# Editing an antibody Fv against universal stress protein

Target, universal stress protein: MKDILIAVDGSAKTISKGMRLSVAKTLSNVCPDSKILFCQITDKNIIELDIDLFFKYDHLLCGTKADIDLIYSIDDFDHKFLITDNSNIESSENLNVILY

Starting Fv, with VH and VL each numbered sequentially: VH: DVQLQESGPSLVKPSQTLSLTCSVTGDSIRFGFWSWIRKFPGNRLEYMGYVNLFGGSVYNPSLKSRISITRDTSKNQYYLDLNSVTTEDTATYYCANNQGSYWGQGTLVTVSA VL: DIVLTQSPATLSVTPGNSVSLSCRASQSIEFLLHWYQQKSHESPRLLIKYADIKASGIPSRFRGRGRGTRFRLSINSVETEDFGMYFCQQVLDEPRTFGGGTKLEIK

Predicted starting complex, target first:
């Protein structure tokens, strides 16, 4: 069993089809029995997201860019994913960046 | 399955600090957001706040100068401290995950001289 | 704070009949509303999340609907175990305020 963080960058207020596709692909690539925490990373804090809500409603996100330092401050996950449209953010040993 | 259990004193004197513990079993509190809610006499529920996966907290503004919600992931527990209590803080206190799917059984705390 | 107004305060119903409980928000909360049941001496039980999604293990006779400022919880063919308090909670903004509740009682 793996502890997985899936974070979205909510720089746009509206959830796009590309963002949903990237989240869905990320979910399909993790172990089936993984424990997943799904959240938005903002410029100031972390907001819990419900996955059912994310795929149901378009206007969930707060419209501020992710502060990458917040995601690097998160420990105790086997894998961390950031879904973002910011091409300047690179994957590292401790963060898997998914561009949409 | 996930279970939450509140513990702490049932009687607190005015001006003291009310301190409660929520013990969580069946899952790690590293996952998700963990809240405190209280129910006053007369069936009014008040959301008090939560602690997040970093140990950061968000509080009801009506309580912000008096409240602290913290956690200890090594004990799988999180805590409520409410300072300077009055008789108006008499309520049943619940711990719950922030999505509301798991609740403790509640503990009645009476503030009385 | 976002204020939730539940009506009626008390609703008397004969078992087997259907009821609808109302929750109104002081501003739009889109669909970000939960419904809870609380029976005497029990903790709240999540019934409906996000206006219309039944929580795990909730009977099909419970149904939520609404968006914006107006929300309803319907109970088709009320059963004797359904009597108790019902609360709505908004989850758009902090603090995540609750409504004042509706007591469902036997007629």

All structures and binding effects described here are computed, and none has been measured.

## The VL loops and VH CDR-H1

What's the binding verdict on VL Phe31→Trp/Leu32→Val/Asp52→Gly?

Prediction: Unfavorable, with weaker binding expected, so the starting design remains the reference. There, VL Phe31 rests against target Leu53 and Tyr57, VL Leu32 grazes target Leu53, and VL Asp52 forms a salt bridge with target Lys56. Glycine cannot keep that bridge, but the variant has no reliable modelled placement, so its contacts are unknown.

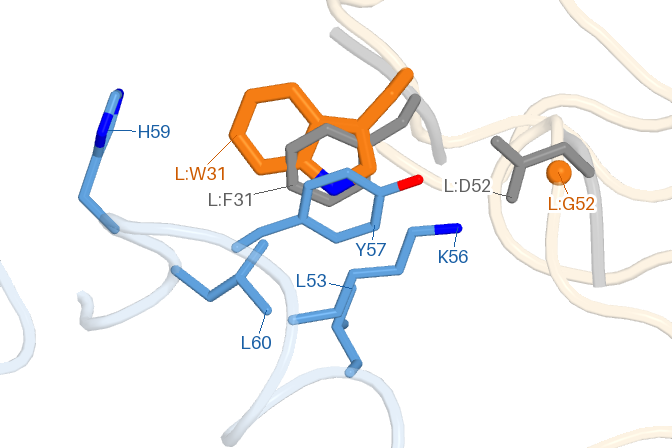
VL Phe31→Trp/Asp52→Gly, with old side chains in gray, new ones in orange, and target residues including Leu53, Lys56 and Tyr57 in blue. These views use one predicted model apiece and draw its polar contacts as dashes; the text goes by what most predictions agree on, which may be fewer bonds.

Does binding get worse or better with VH Arg30→Glu/VH Asn98→Asp/VL Asp52→Tyr?

Prediction: Worse, most likely, and the reference stays. VH Arg30 pairs with target Asp3 and lies against target Asp76, VH Asn98 brushes target Glu48, and VL Asp52 pairs with target Lys56. Adding acids near acids while removing salt bridges could explain the loss, although this variant cannot be placed with confidence either.

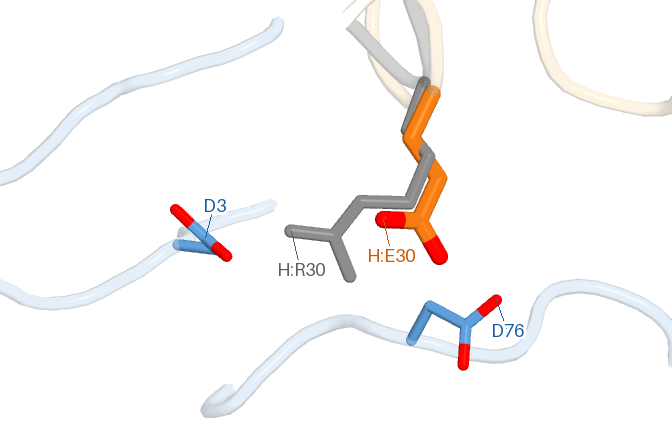
VH Arg30→Glu, overlaid on the reference pose, with target Asp3 and Asp76.

Before VH Ile29→Val/Phe31→Lys/Phe54→Leu goes on the order sheet, does it hurt binding?

Prediction: No, it is predicted to help greatly, and this variant becomes the reference. VH Phe31 lay against target Asp3, Lys35 and Phe77. Lysine keeps the Phe77 contact, forms a salt bridge with Asp3 and hydrogen-bonds to the backbone of target Asp76, apparently suiting this acidic patch. VH Leu54 retains target Ile46 and Ile74 and adds Ser73, while VH position 29 makes no lasting contact either way. VH Arg30 also gains a bridge to target Asp75. No single edit can be given the credit.

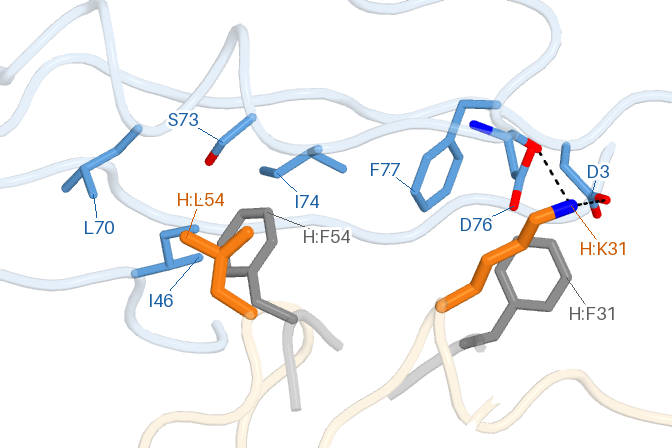
VH Phe31→Lys/Phe54→Leu among target Asp3, Ile46, Ile74, Asp76 and Phe77.

Is VH Arg30→Trp/VL Phe31→Met/VL Ile53→Glu a gain-of-affinity combination?

Prediction: No, computed affinity falls sharply, and the reference stands. Tryptophan gives up the salt bridges from VH Arg30 to target Asp75 and Asp76. VL Glu53 turns a contact with target Lys56 into a bridge but sits near the like charge of target Asp52. VL Met31 keeps target Tyr57 and adds Lys56. Poorer charge matching is a plausible cause.

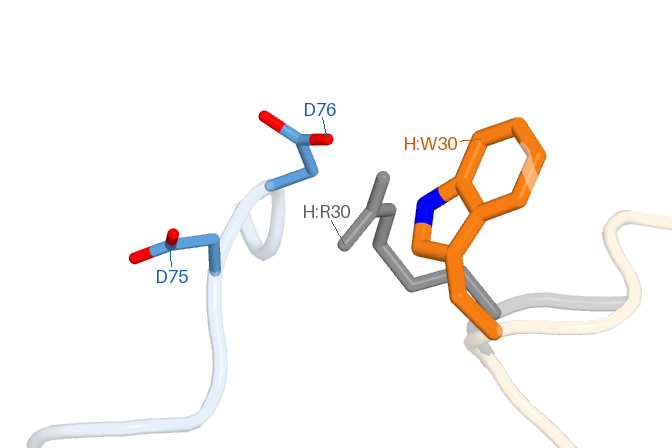
VH Arg30→Trp beside target Asp75 and Asp76.

Would VH Asp27→Trp/VL Phe31→Thr/VL Ile53→Lys be preferred over the reference for engaging the target?

Prediction: No, the reference is expected to bind better and is kept. VH Trp27 touches target Lys35 without the aspartate's salt bridge. VL Thr31 adds a hydrogen bond to the existing contact with target Tyr57, and VL position 53 leaves target Lys56 to pair with target Asp52. The new polar contacts apparently do not repay what is lost.

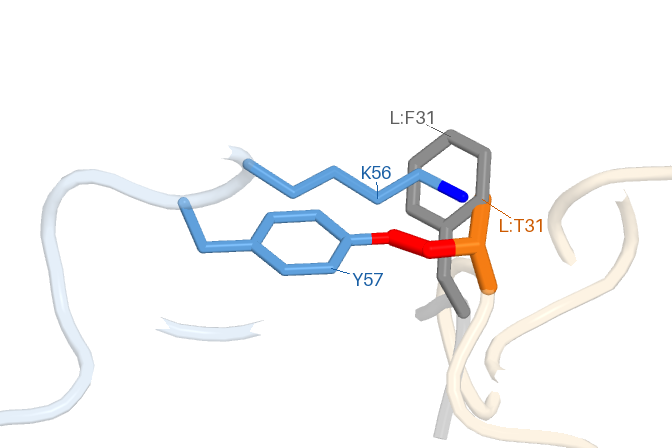
VL Phe31→Thr with target Lys56 and Tyr57.

## Around VL CDR-L2

What's the binding verdict on VL Tyr50→Trp/Asp52→Glu/Ile53→Arg?

Prediction: Unfavorable, with much weaker modelled binding, so the edits are dropped. VL Trp50 still covers target Asp50 and Leu53 but lacks the earlier backbone hydrogen bond to target Tyr57. VL Glu52 loses the aspartate's links to target Lys56 and Tyr57 despite having the same charge. VL Arg53 bridges to target Asp52, yet brings positive charge near target Lys56, where isoleucine had rested.

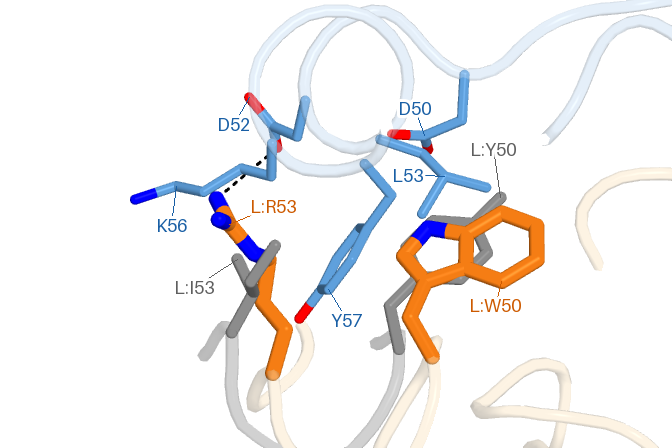
VL Tyr50→Trp/Ile53→Arg facing target Asp50, Asp52, Leu53 and Lys56.

Is binding worse or better with VH Arg30→Phe/VL Tyr50→Trp/VL Ile53→Thr?

Prediction: Most likely worse, leaving the reference in place. VL Trp50 trades the backbone hydrogen bond to target Tyr57 for a bond to target Asp50, and VL Thr53 hydrogen-bonds to target Lys56 in place of isoleucine's packing. VH Phe30 touches target Asp75 but cannot reproduce arginine's bridges to Asp75 and Asp76, which may outweigh the new bonds.

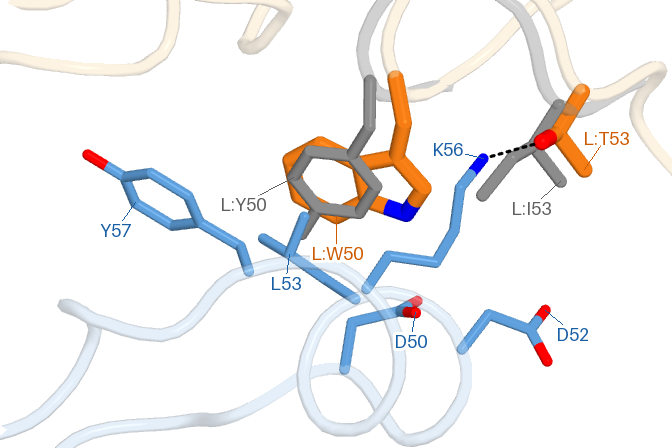
VL Tyr50→Trp/Ile53→Thr with target Asp50, Leu53, Lys56 and Tyr57.

## Around VH CDR-H1

Before VH Arg30→Thr/Phe33→Tyr/Leu54→Val is ordered, does it hurt binding?

Prediction: Yes, predicted binding suffers badly, and the reference is unchanged. In the reference, VH Arg30 bridges to target Asp75 and Asp76, VH Phe33 sits on target Leu37, Ile46, Ile47 and Glu48, and VH Leu54 meets target Ile46, Ser73 and Ile74. The variant yields no trustworthy pose, so which of these contacts fails is unclear.

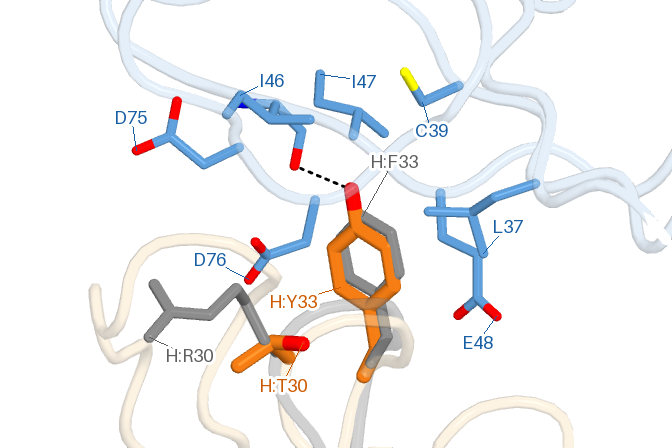
VH Arg30→Thr/Phe33→Tyr with target Leu37, Ile46, Glu48, Asp75 and Asp76.

Is VH Gly32→Arg a gain-of-affinity edit?

Prediction: Yes, computed affinity improves, making this the new reference. Glycine had no stable contact, whereas arginine forms a salt bridge with target Asp3, suggesting that this patch welcomes more positive charge. The VH Gly26 backbone gains a hydrogen bond to target Lys35, and VH Asn52 reaches target Ile46. The gain comes even though VH Asp27 loses its bridge to target Lys35 and now lies near target Asp3.

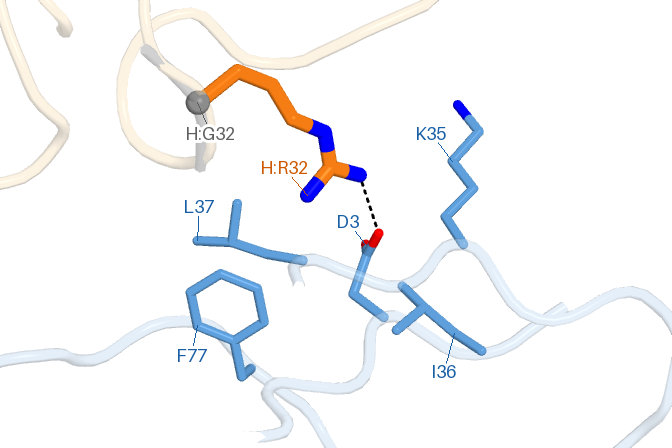
VH Gly32→Arg with target Asp3, Lys35, Leu37 and Phe77.

## The aromatic contacts of VH and VL

Would VL Tyr50→Leu be preferred over the reference?

Prediction: No, the reference is modelled to bind far better and is retained. Tyrosine lies against target Asp50 and Leu53, and leucine keeps both while adding target Asp52, so the contacts do not explain the drop. Tyrosine's particular shape, a flat ring tipped with a hydroxyl, may suit this partly polar surface.

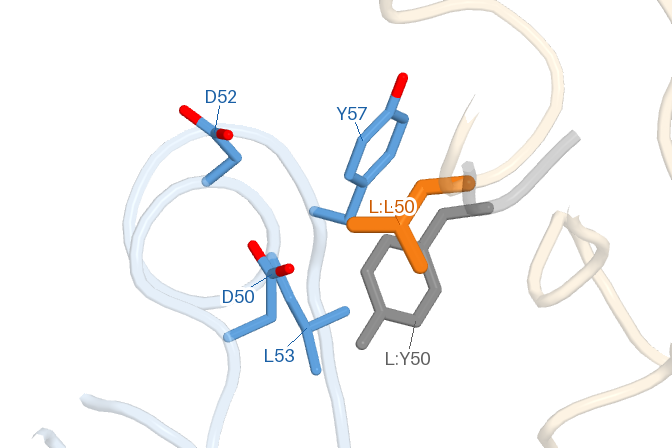
VL Tyr50→Leu beside target Asp50, Asp52, Leu53 and Tyr57.

What's the binding verdict on VH Phe33→Val?

Prediction: Unfavorable, with weaker binding expected, so phenylalanine stays. Its ring spans target Leu37, Ile46, Ile47 and Glu48, while valine only skims Glu48. The bridge from VH Arg32 to target Asp3 also disappears. Valine is hydrophobic but seems too short to fill this site.

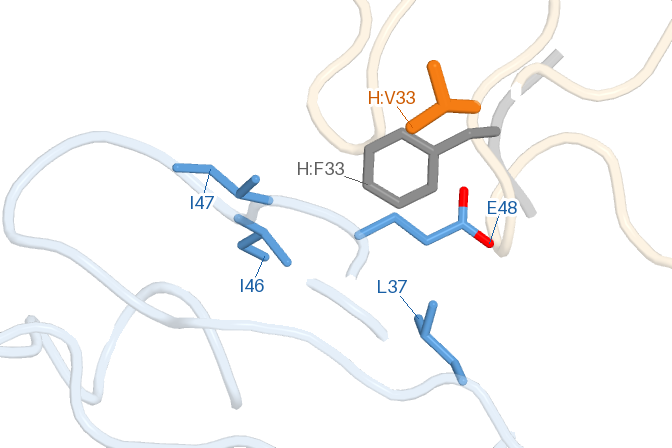
VH Phe33→Val with target Leu37, Ile46, Ile47 and Glu48.

Does binding get worse or better with VL Phe31→Arg/Asp52→Glu/Ile53→Val?

Prediction: Much worse, most likely, and the reference holds. VL Arg31 keeps target Tyr57 but loses target Leu53. VL Glu52 hydrogen-bonds to target Tyr57 instead of bridging to Lys56, while VL Val53 preserves isoleucine's contacts with target Asp52 and Lys56. The missing bridge may matter, though the edits are not tested separately.

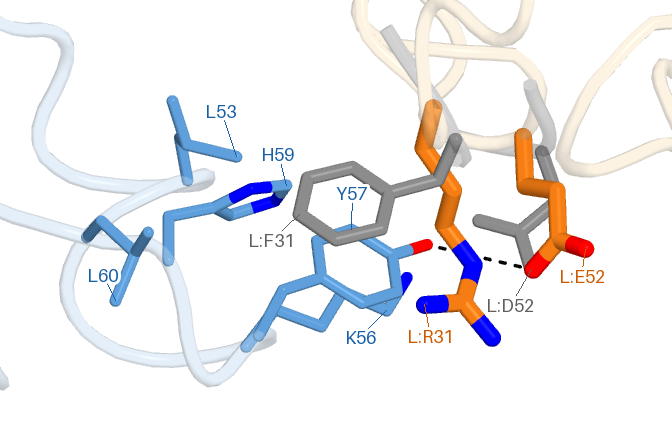
VL Phe31→Arg/Asp52→Glu with target Leu53, Lys56 and Tyr57.

## The three VH loops

Before VH Asp27→Gln/Arg30→Ile/Gln99→His goes on the order sheet, does it hurt binding?

Prediction: Yes, computed binding suffers severely, and none of the edits is kept. VH Gln27 removes the like-charge pairing with target Asp3, but VH Ile30 merely touches target Asp76, forfeiting bridges to Asp75 and Asp76. VH His99 hydrogen-bonds to target Glu48 instead of the Leu49 backbone. VH Arg32 also loses its bridge to target Asp3, so lost charge pairs probably contribute.

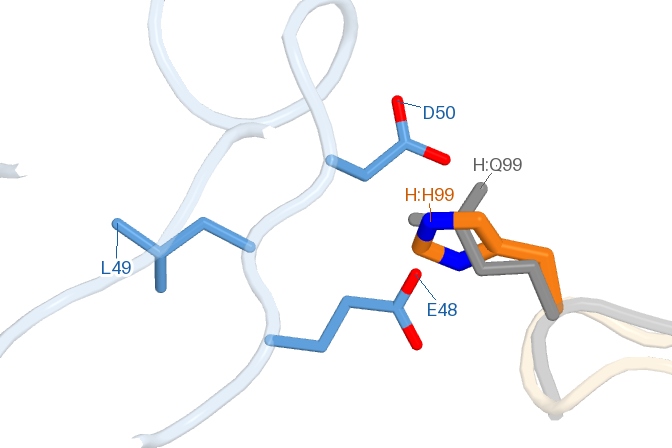
VH Gln99→His beside target Glu48, Leu49 and Asp50.

Is VH Arg30→Lys/VH Leu53→Ala/VL Phe31→Val a gain-of-affinity combination?

Prediction: Yes, predicted affinity improves, and the variant becomes the reference. VH Lys30 preserves both bridges to target Asp75 and Asp76. VH Ala53 gives up most of leucine's contact with target Leu37, Ile46 and Phe77, and VL Val31 keeps target Tyr57 but not target Leu53. Elsewhere, VH Asp27 regains its bridge to target Lys35, and hydrogen bonds form from VH Asn52 to target Asn45 and from VL Asp52 to target Tyr57. The smaller side chains may together let their neighbors settle better.

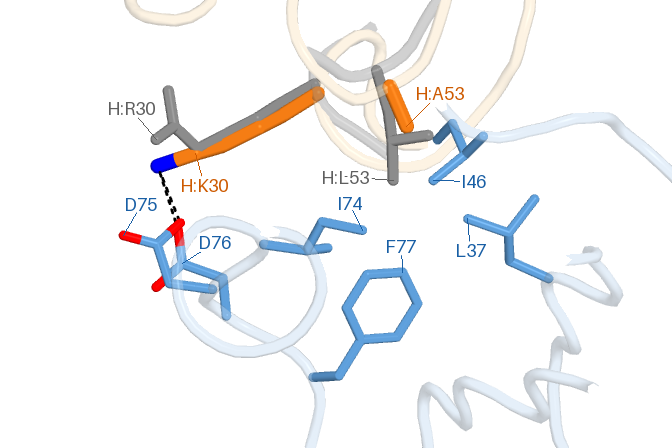
VH Arg30→Lys/Leu53→Ala with target Leu37, Ile46, Asp75, Asp76 and Phe77.

Would VH Asn98→Tyr be preferred over the reference for engaging the target?

Prediction: No, the reference is expected to bind better and remains. Asparagine hydrogen-bonds to target Glu48, whereas tyrosine only leans on it. VH Asp27 also loses its bridge to target Lys35, and VH Phe33 loses target Leu37. The bulkier residue seems both to remove a useful bond and to disturb the wider fit.

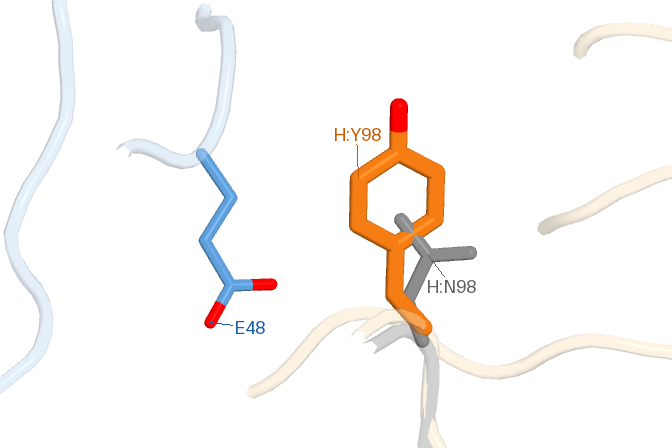
VH Asn98→Tyr next to target Glu48.

What's the binding verdict on VH Phe33→Gly?

Prediction: Unfavorable, with far weaker modelled binding, so the reference stands. The glycine backbone hydrogen-bonds to target Glu48, but the ring's packing against target Leu37, Ile46, Ile47 and Glu48 is gone. Together with the valine result, this suggests that the site needs a large nonpolar side chain.

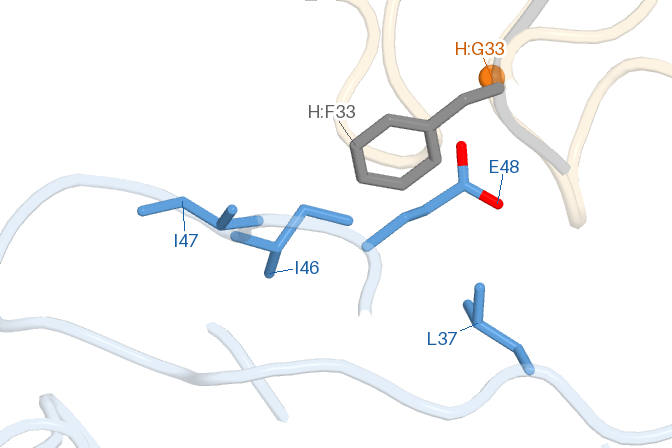
VH Phe33→Gly with target Leu37, Ile46, Ile47 and Glu48.

## The VL framework and neighboring loops

Is binding worse or better with VH Arg32→Asn/VL Lys49→Arg/VL Ile53→Leu?

Prediction: Far worse, most likely, and the edits are discarded. VL Arg49 keeps lysine's bridges to target Asp50 and Asp52, but both it and VL Leu53 lose packing against target Asp52. VH Asn32 gives up the bridge to target Asp3, and VH Lys30 loses its bridge to target Asp75. Since VH Arg32 helped on its own, its removal probably accounts for part of the drop.

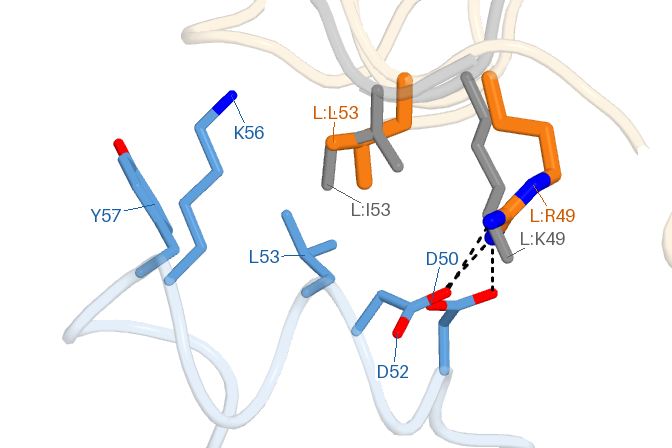
VL Lys49→Arg/Ile53→Leu facing target Asp50, Asp52 and Lys56.

Before VL Val31→Phe/Leu32→Asn/Asp52→Phe is ordered, does it hurt binding?

Prediction: Yes, binding is expected to suffer, and the reference is kept. VL Phe31 touches target Tyr57 as valine did, but VL Asn32 loses leucine's contacts with target Leu53 and His59. VL Phe52 rests on target Tyr57, giving up the aspartate's hydrogen bond there and its bridge to target Lys56. Swapping polar and nonpolar character may mismatch both positions.

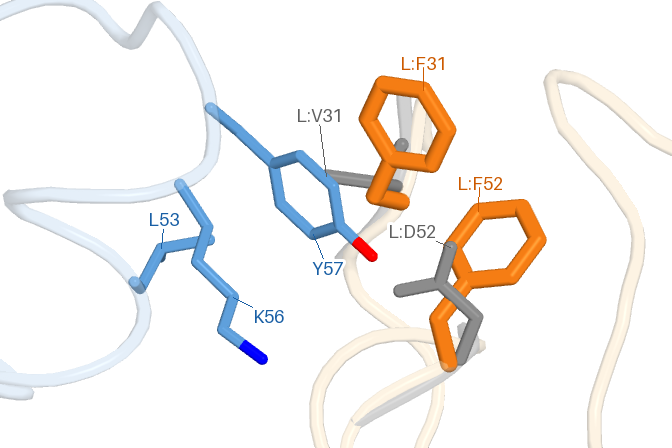
VL Val31→Phe/Asp52→Phe with target Leu53, Lys56 and Tyr57.

## The whole interface

The best design carries VH Ile29→Val/Arg30→Lys/Phe31→Lys/Gly32→Arg/Leu53→Ala/Phe54→Leu and VL Phe31→Val. It is predicted to bind far better than the start, with a confidently modelled interface.

Final sequence: VH: DVQLQESGPSLVKPSQTLSLTCSVTGDSVKKRFWSWIRKFPGNRLEYMGYVNALGGSVYNPSLKSRISITRDTSKNQYYLDLNSVTTEDTATYYCANNQGSYWGQGTLVTVSA VL: DIVLTQSPATLSVTPGNSVSLSCRASQSIEVLLHWYQQKSHESPRLLIKYADIKASGIPSRFRGRGRGTRFRLSINSVETEDFGMYFCQQVLDEPRTFGGGTKLEIK

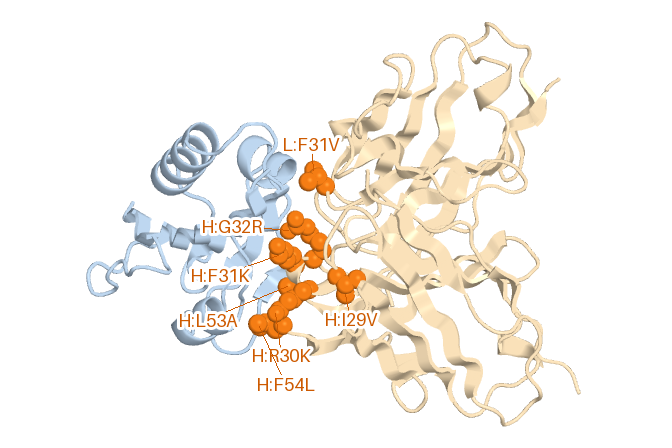
The final complex, with the target in pale blue, the binder in pale orange, and side chains that differ from the start as orange spheres.

The predictions favor positive side chains at VH 30, 31 and 32, facing target Asp3, Asp75 and Asp76, although only VH Arg32 is tested alone. Single edits also support keeping VH Phe33 over target Leu37, Ile46 and Ile47, VH Asn98 bonded to target Glu48, and VL Tyr50 against target Asp50 and Leu53.

With less certainty, the combined edits favor VL Lys49 opposite target Asp50 and Asp52, VL Asp52 opposite target Lys56, and aliphatic side chains at VH 54, VL 32 and VL 53. Small residues are tolerated at VH 53 and VL 31.

The predictions argue against neutral or acidic residues at VH 30, shrinking VH Phe33, replacing VL Tyr50 or VL Asp52, and placing a charge at VL 53, which neighbors both an acid and a base on the target.